The target was an anti-sigma factor antagonist from Alphaproteobacteria: MQIGESNHGTILIVTVAGRLDSTTSPEFEKHILGRIEAGQTDILVDFAALDFISSAGLRVMLMAAKRVKAAKGRMALCGLNDNIAKVFEISGFLSIFTVYPDQQAALAATA

The starting binder was an antibody Fv: VH: EVKLLESGPGLVAPSESLSITCTISGFSLTKNLVSWIRQPPGKGLEWLGVIWSSGSADFNSLFKSRLSITRDNSKSQVFLEMDSLQTDDTAMYYCAKNKGLVPLGYWGQGTSVTVSS VL: EIVMTQSPKFMSTSIGDRVNITCKATQNVEGMLTWYQQKPGQSPQALIFLASKRATGVPARFTGSGSGTDFTLTINNVKSEDLADYFCLQVYGTTLTFGSGTKLEIK

Predicted structure:
Amino acid sequence: MQIGESNHGTILIVTVAGRLDSTTSPEFEKHILGRIEAGQTDILVDFAALDFISSAGLRVMLMAAKRVKAAKGRMALCGLNDNIAKVFEISGFLSIFTVYPDQQAALAATA
Amino acid sequence: EVKLLESGPGLVAPSESLSITCTISGFSLTKNLVSWIRQPPGKGLEWLGVIWSSGSADFNSLFKSRLSITRDNSKSQVFLEMDSLQTDDTAMYYCAKNKGLVPLGYWGQGTSVTVSS
Amino acid sequence: EIVMTQSPKFMSTSIGDRVNITCKATQNVEGMLTWYQQKPGQSPQALIFLASKRATGVPARFTGSGSGTDFTLTINNVKSEDLADYFCLQVYGTTLTFGSGTKLEIK
């Protein structure tokens, strides 16, 4: 699992590659919550390179979403492949995130 | 509020086809999945399949050759069709959807289907 | 296909007892497990999701635990209203599987 970052104005773009499972989610949790605690409250998570997500990964996403909301920020997702989108849909997590096709669509919506 | 209501034929002869309609209100089919589940008398729950918010469908492999799930978004309806019914297809048939983060948190009351000559 | 096996099939218990119902999967379902209660004559209602989180309005005496392939629903201080069938559901993949079911009777 690999994490990348870039910025677009005040938006922190976090890219995640590989798997978010019980083994890899602690690293992602530390990263994303640390950025939120440091004041990054406008976040786009790009899952275009994500192959798998478990309940451990979903719990981190839920915790991050709650933290961003408490800080009056925004958290959106983009790049879900068909299988990942179905995992988010069947688990109910599409009900709590705004999801875009890709970064370009997400950034255009915030302009 | 969120409601799901199944309606079906009640009685079906062996070898014929079943058609059940799930009429929904309080949510959009283009933003929500709907699953179909059945329960034979005195037995457990069997998941039959799902129509995703995208409009694509996936099915339990045991039933896939006999099932079709479609929808009409303008009528707020989801359709379950099953071919070649036999007496062991007698069951209560349900449609269901998620309630926020809770999988299959909203269920219809079910419709009873008896397969008998 | 992921097969979900529940144990026991039938259980008779007394009010105030503690009851454990288990659900075993044939492969790791990554904690993507939901528990349902079905009272006589009713549609199923969700109790627990993500293996351990209670759905809104579910009493605290219902708890879920486990991971991987082994999951447990615990009912503490059983009440007469807990007379029901109980089912687990794996939501790990795009095809879903209910457990075999457990019937709980109250003495």

Residues are numbered sequentially along each chain. All structures and outcomes here were computed, so every effect on binding is a prediction rather than a measurement.

The site was largely helical. The heavy chain gathered around target K86, E89 and I90, while heavy L101 reached target L62 and F93. The light chain also met target K86 and I90, along with loop residues F52 and S54 and helical S55 and L58. Each mutant was compared with the template, meaning the best design up to that point.

## Heavy G100S

Heavy G100S in CDR-H3 left predicted binding about the same. Glycine and serine both only grazed target G92 and S95, so the added hydroxyl apparently had little to engage. The template was kept.

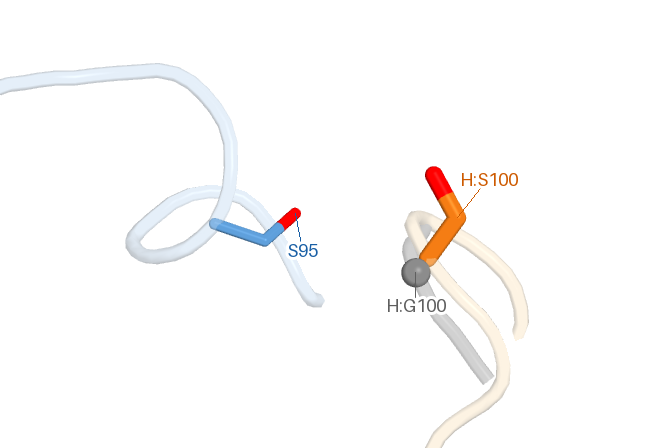
Heavy G100S beside target S95, with the old side chain in gray, the new one in orange and target residues in blue. Here and below, any dashes link polar atoms that lie close in one sampled model; a bond that most other predictions lack is treated as absent in the text.

## Heavy S56K

Heavy S56K in CDR-H2 was predicted to be harmless. Serine had brushed target K86, whereas lysine brushed target D82. The opposite charges formed no steady salt bridge, and the replacement was not adopted.

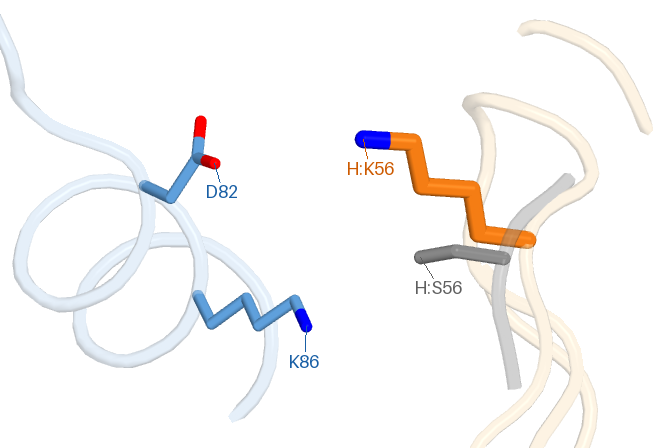
Heavy S56K with target D82 and K86.

## Heavy L33Y

Heavy L33Y in CDR-H1 gave a predicted gain. Like leucine, tyrosine lay against target E89 and I90 and hydrogen-bonded to E89 through its own backbone. It also added a hydrogen bond to the I90 backbone, while heavy N98 lost its bonds to the backbone of both residues. Light L50 gained contact with target S55 and R59. A ring that covers nonpolar surface and carries a hydroxyl probably suited this spot. The mutant became the template.

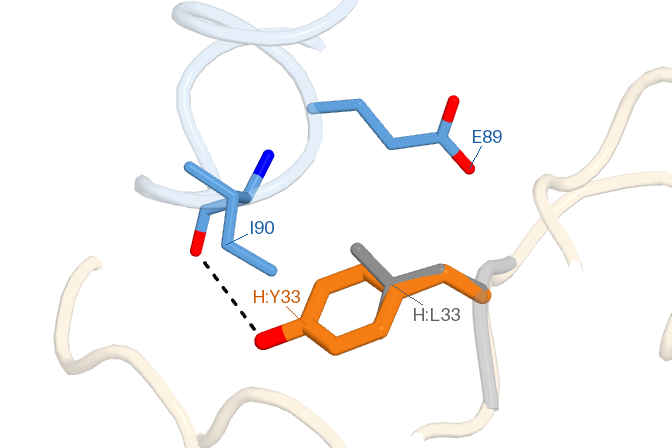
Heavy L33Y with target E89 and I90.

## Light K53N

With light K53N in CDR-L2, predicted binding was essentially unchanged. Lysine had only skimmed target R59 and L62, and asparagine skimmed R59 alone. Removing a positive charge near arginine might have eased repulsion, but the contact was probably too marginal to matter. Lysine stayed.

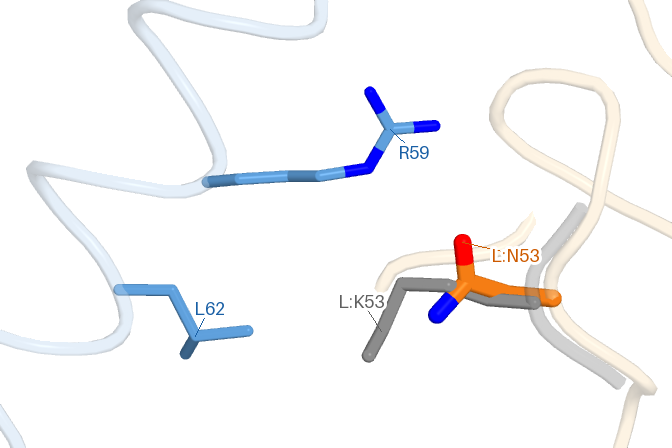
Light K53N with target R59 and L62.

## Light L50P

Light L50P in CDR-L2 brought neither a predicted gain nor a loss. Leucine had rested against target S55 and R59, with its backbone hydrogen-bonded to R59. Proline kept only the S55 contact, and light S52 also lost its bond to R59. New contacts from heavy P103 to target I90 and light F49 to target S91 may have compensated. The template retained leucine.

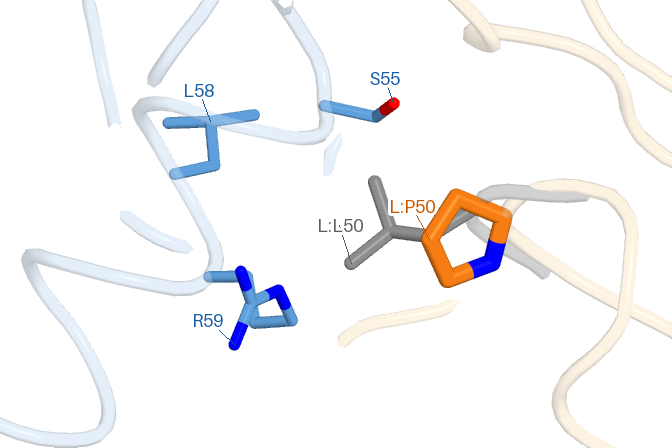
Light L50P with target S55, L58 and R59.

## Light L96F

Light L96F in CDR-L3 was predicted to weaken binding and was dropped. Both side chains lay against target I90, so the contacts did not explain the result. The rigid ring may have fitted poorly where several binder residues already surrounded that isoleucine.

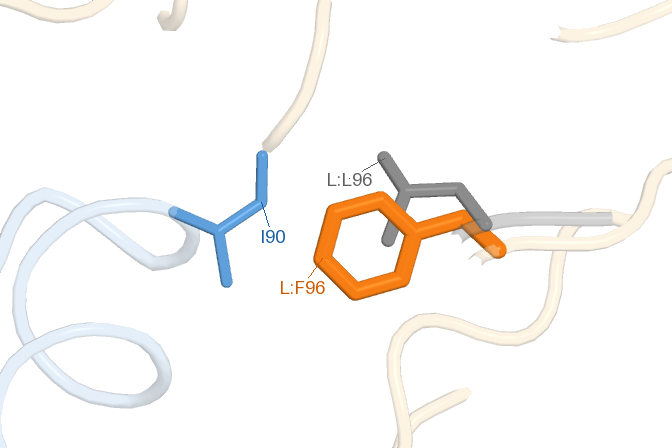
Light L96F with target I90.

## Heavy Y33N

Heavy Y33N made a poorer predicted binder. Asparagine added hydrogen bonds to target E89, and heavy N98 regained its bonds to the backbone of target E89 and I90. However, position 33 lost both its packing against I90 and its bond to that residue. The extra polar contacts apparently could not replace the ring, and tyrosine stayed.

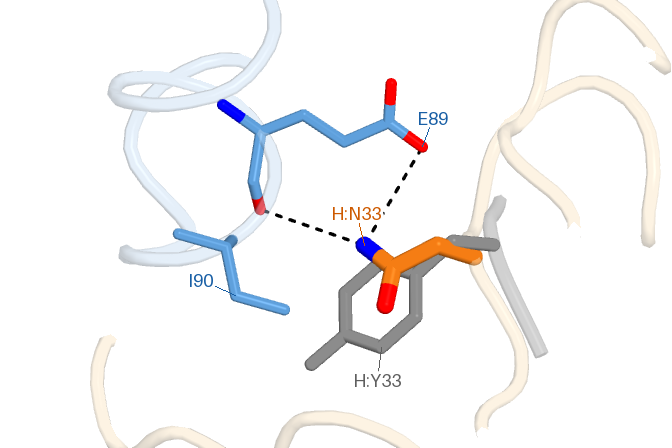
Heavy Y33N with target E89 and I90.

## Light G31R

A predicted loss followed light G31R in CDR-L1. Arginine, like glycine, made only glancing contact with target S55. Neighboring light E30 exchanged its backbone-to-backbone bond with S55 for other bonds to that residue and left target F52, while heavy Y33 lost its bond to target I90. The long side chain seemed to disturb the fit without finding a partner, so it was discarded.

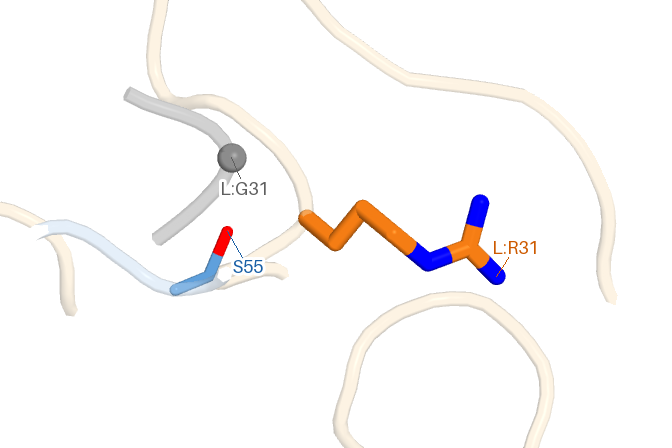
Light G31R with target S55.

## Heavy Y33Q

The heavy Y33Q mutant was predicted to bind much more weakly and was set aside. Glutamine still touched target E89 and I90 but lacked tyrosine's bond to the I90 backbone, and the heavy N98 bonds returned. Both amides thus fell short, suggesting that the aromatic surface mattered. The contacts did not explain why glutamine fared worse than asparagine.

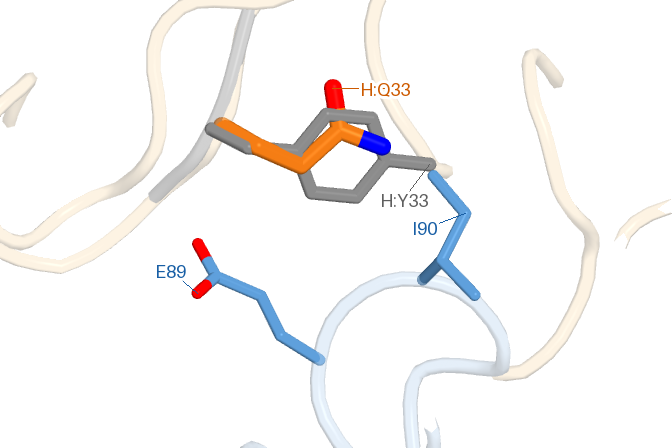
Heavy Y33Q with target E89 and I90.

## Light A51I

Light A51I in CDR-L2 was predicted to strengthen binding. Alanine had made no lasting contact with the target, and isoleucine only just reached target S55. More changed at light E30, which gave up its backbone bonds to target S55, settled against target D21 despite their shared charge, and hydrogen-bonded to the target S22 backbone. The branched side chain may have acted indirectly by reseating the neighboring loop. This mutant became the template, now carrying heavy L33Y and light A51I.

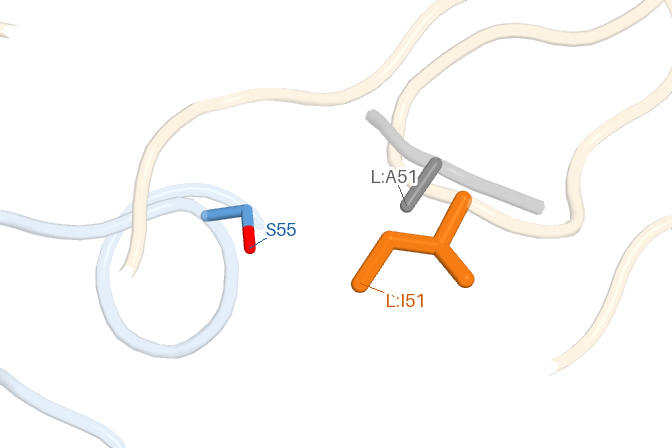
Light A51I with target S55.

## Light K53L

Light K53L made little difference to predicted binding. In this template, lysine lay against target L62 with its charge near target R59, while leucine only grazed both. Relief from repulsion may have balanced the lost packing. As with asparagine, removing the charge offered no predicted advantage, and lysine remained.

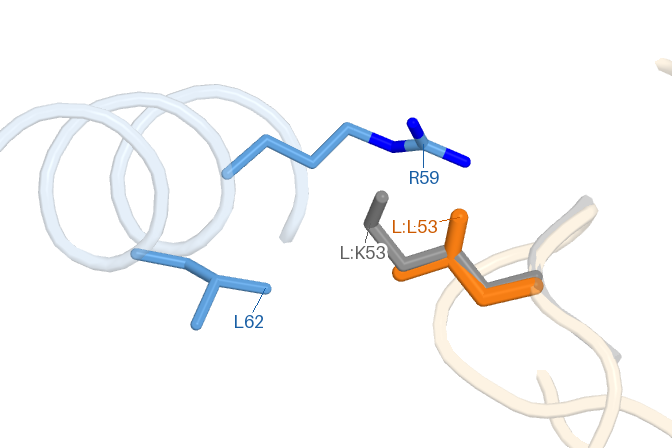
Light K53L with target R59 and L62.

## Light L50R

Light L50R was predicted to be harmful. Leucine now nestled among target S55, L58, R59 and F93, with a backbone bond to R59. Arginine lost that hold and merely brushed target S55, L62 and F93, and heavy Y33 lost its bond to target I90. A positive charge probably suited neither the nonpolar patch nor the adjacent R59. The replacement was rejected.

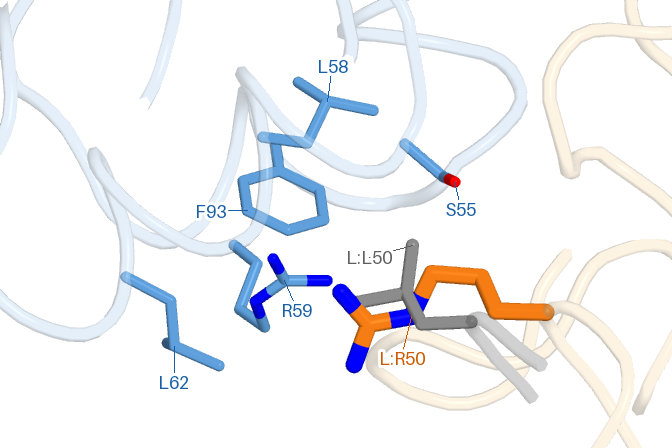
Light L50R with target S55, L58, R59, L62 and F93.

## Light T94F

Light T94F in CDR-L3 produced a predicted loss. Phenylalanine kept threonine's contact with target K86 and added target N83, but light E30 withdrew from target D21 and S22. A bulky ring at this polar spot may have shifted the whole Fv. Threonine was kept.

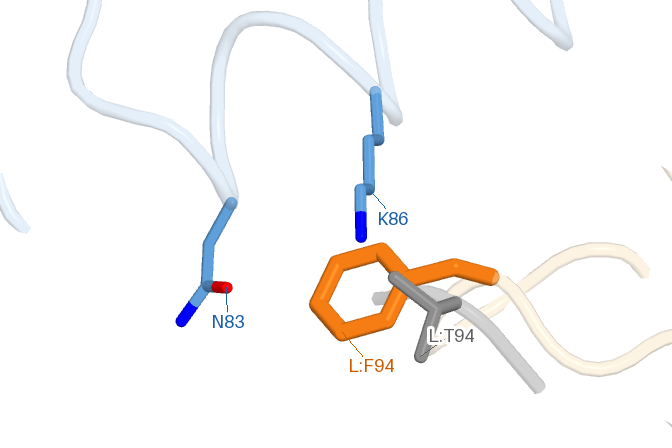
Light T94F with target N83 and K86.

## Light L50K

For light L50K, the predicted loss was large. Leucine's contacts with target S55, L58, R59 and F93 shrank to a faint touch on F93, and heavy L101 lost its packing against target L62. Since proline had been tolerated in an earlier template, positive charge or length seemed a likelier problem for lysine and arginine than the absence of leucine itself. The template was unchanged.

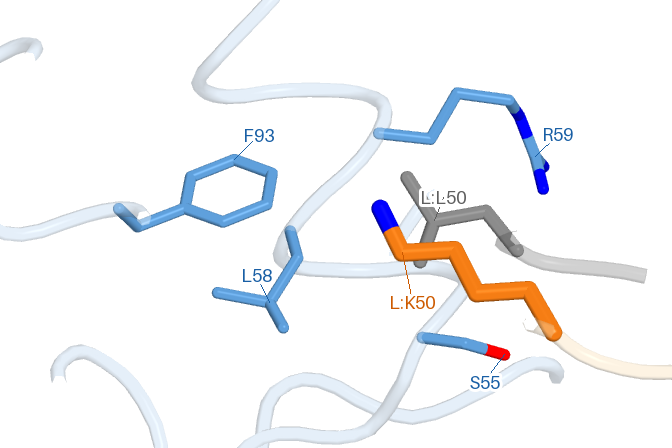
Light L50K with target S55, L58, R59 and F93.

## Light M32L

Light M32L in CDR-L1 yielded a better predicted binder and became the template. Methionine had touched target S55, L58, V87 and S91. Leucine kept the nonpolar L58 and V87, left those serines and picked up target S54. Its branched, less flexible side chain may have fitted the hydrophobic surface more snugly.

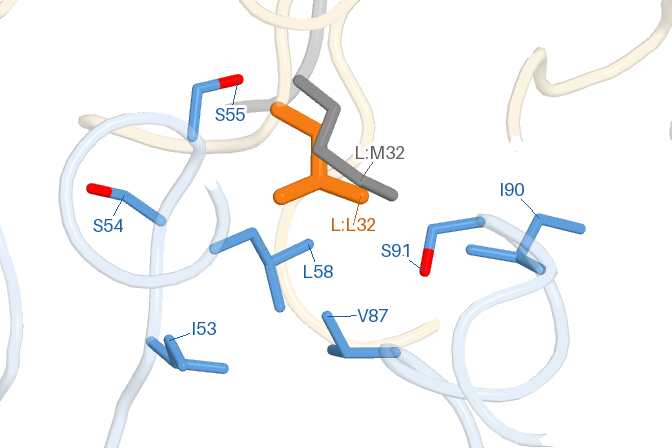
Light M32L with target I53, S54, S55, L58, V87, I90 and S91.

## What the predictions favored

The best design combined heavy L33Y, light A51I and light M32L, for a large predicted gain over the start and a confidently modeled interface.

Its sequence was: VH: EVKLLESGPGLVAPSESLSITCTISGFSLTKNYVSWIRQPPGKGLEWLGVIWSSGSADFNSLFKSRLSITRDNSKSQVFLEMDSLQTDDTAMYYCAKNKGLVPLGYWGQGTSVTVSS VL: EIVMTQSPKFMSTSIGDRVNITCKATQNVEGLLTWYQQKPGQSPQALIFLISKRATGVPARFTGSGSGTDFTLTINNVKSEDLADYFCLQVYGTTLTFGSGTKLEIK

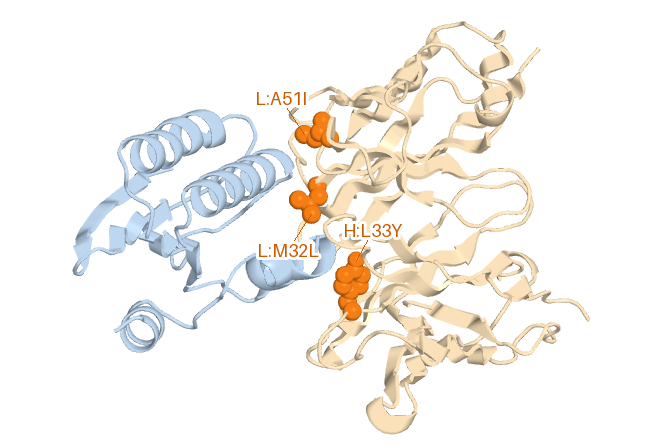
The final complex, with the target in pale blue, the binder in pale orange and side chains differing from the start as orange spheres.

The predictions favored surrounding target I90 with nonpolar and aromatic side chains: heavy Y33 and W52, and light V91 and L96. Tyrosine was the best residue tried at heavy 33, offering both a ring and a hydrogen bond. Heavy S53 bonded to target E89, heavy D58 formed a salt bridge with target K86, and heavy L101 covered target L62 and F93, although none of these was varied.

Around target S55, L58, V87 and F93, the models favored branched aliphatic residues at light 32, 50 and 51, with proline tolerated at 50. The replacements tried at heavy 56, heavy 100 and light 53 mattered little. The choices predicted to be worth avoiding were amides at heavy 33, long positive side chains at light 31 and 50, and phenylalanine at light 94 and 96.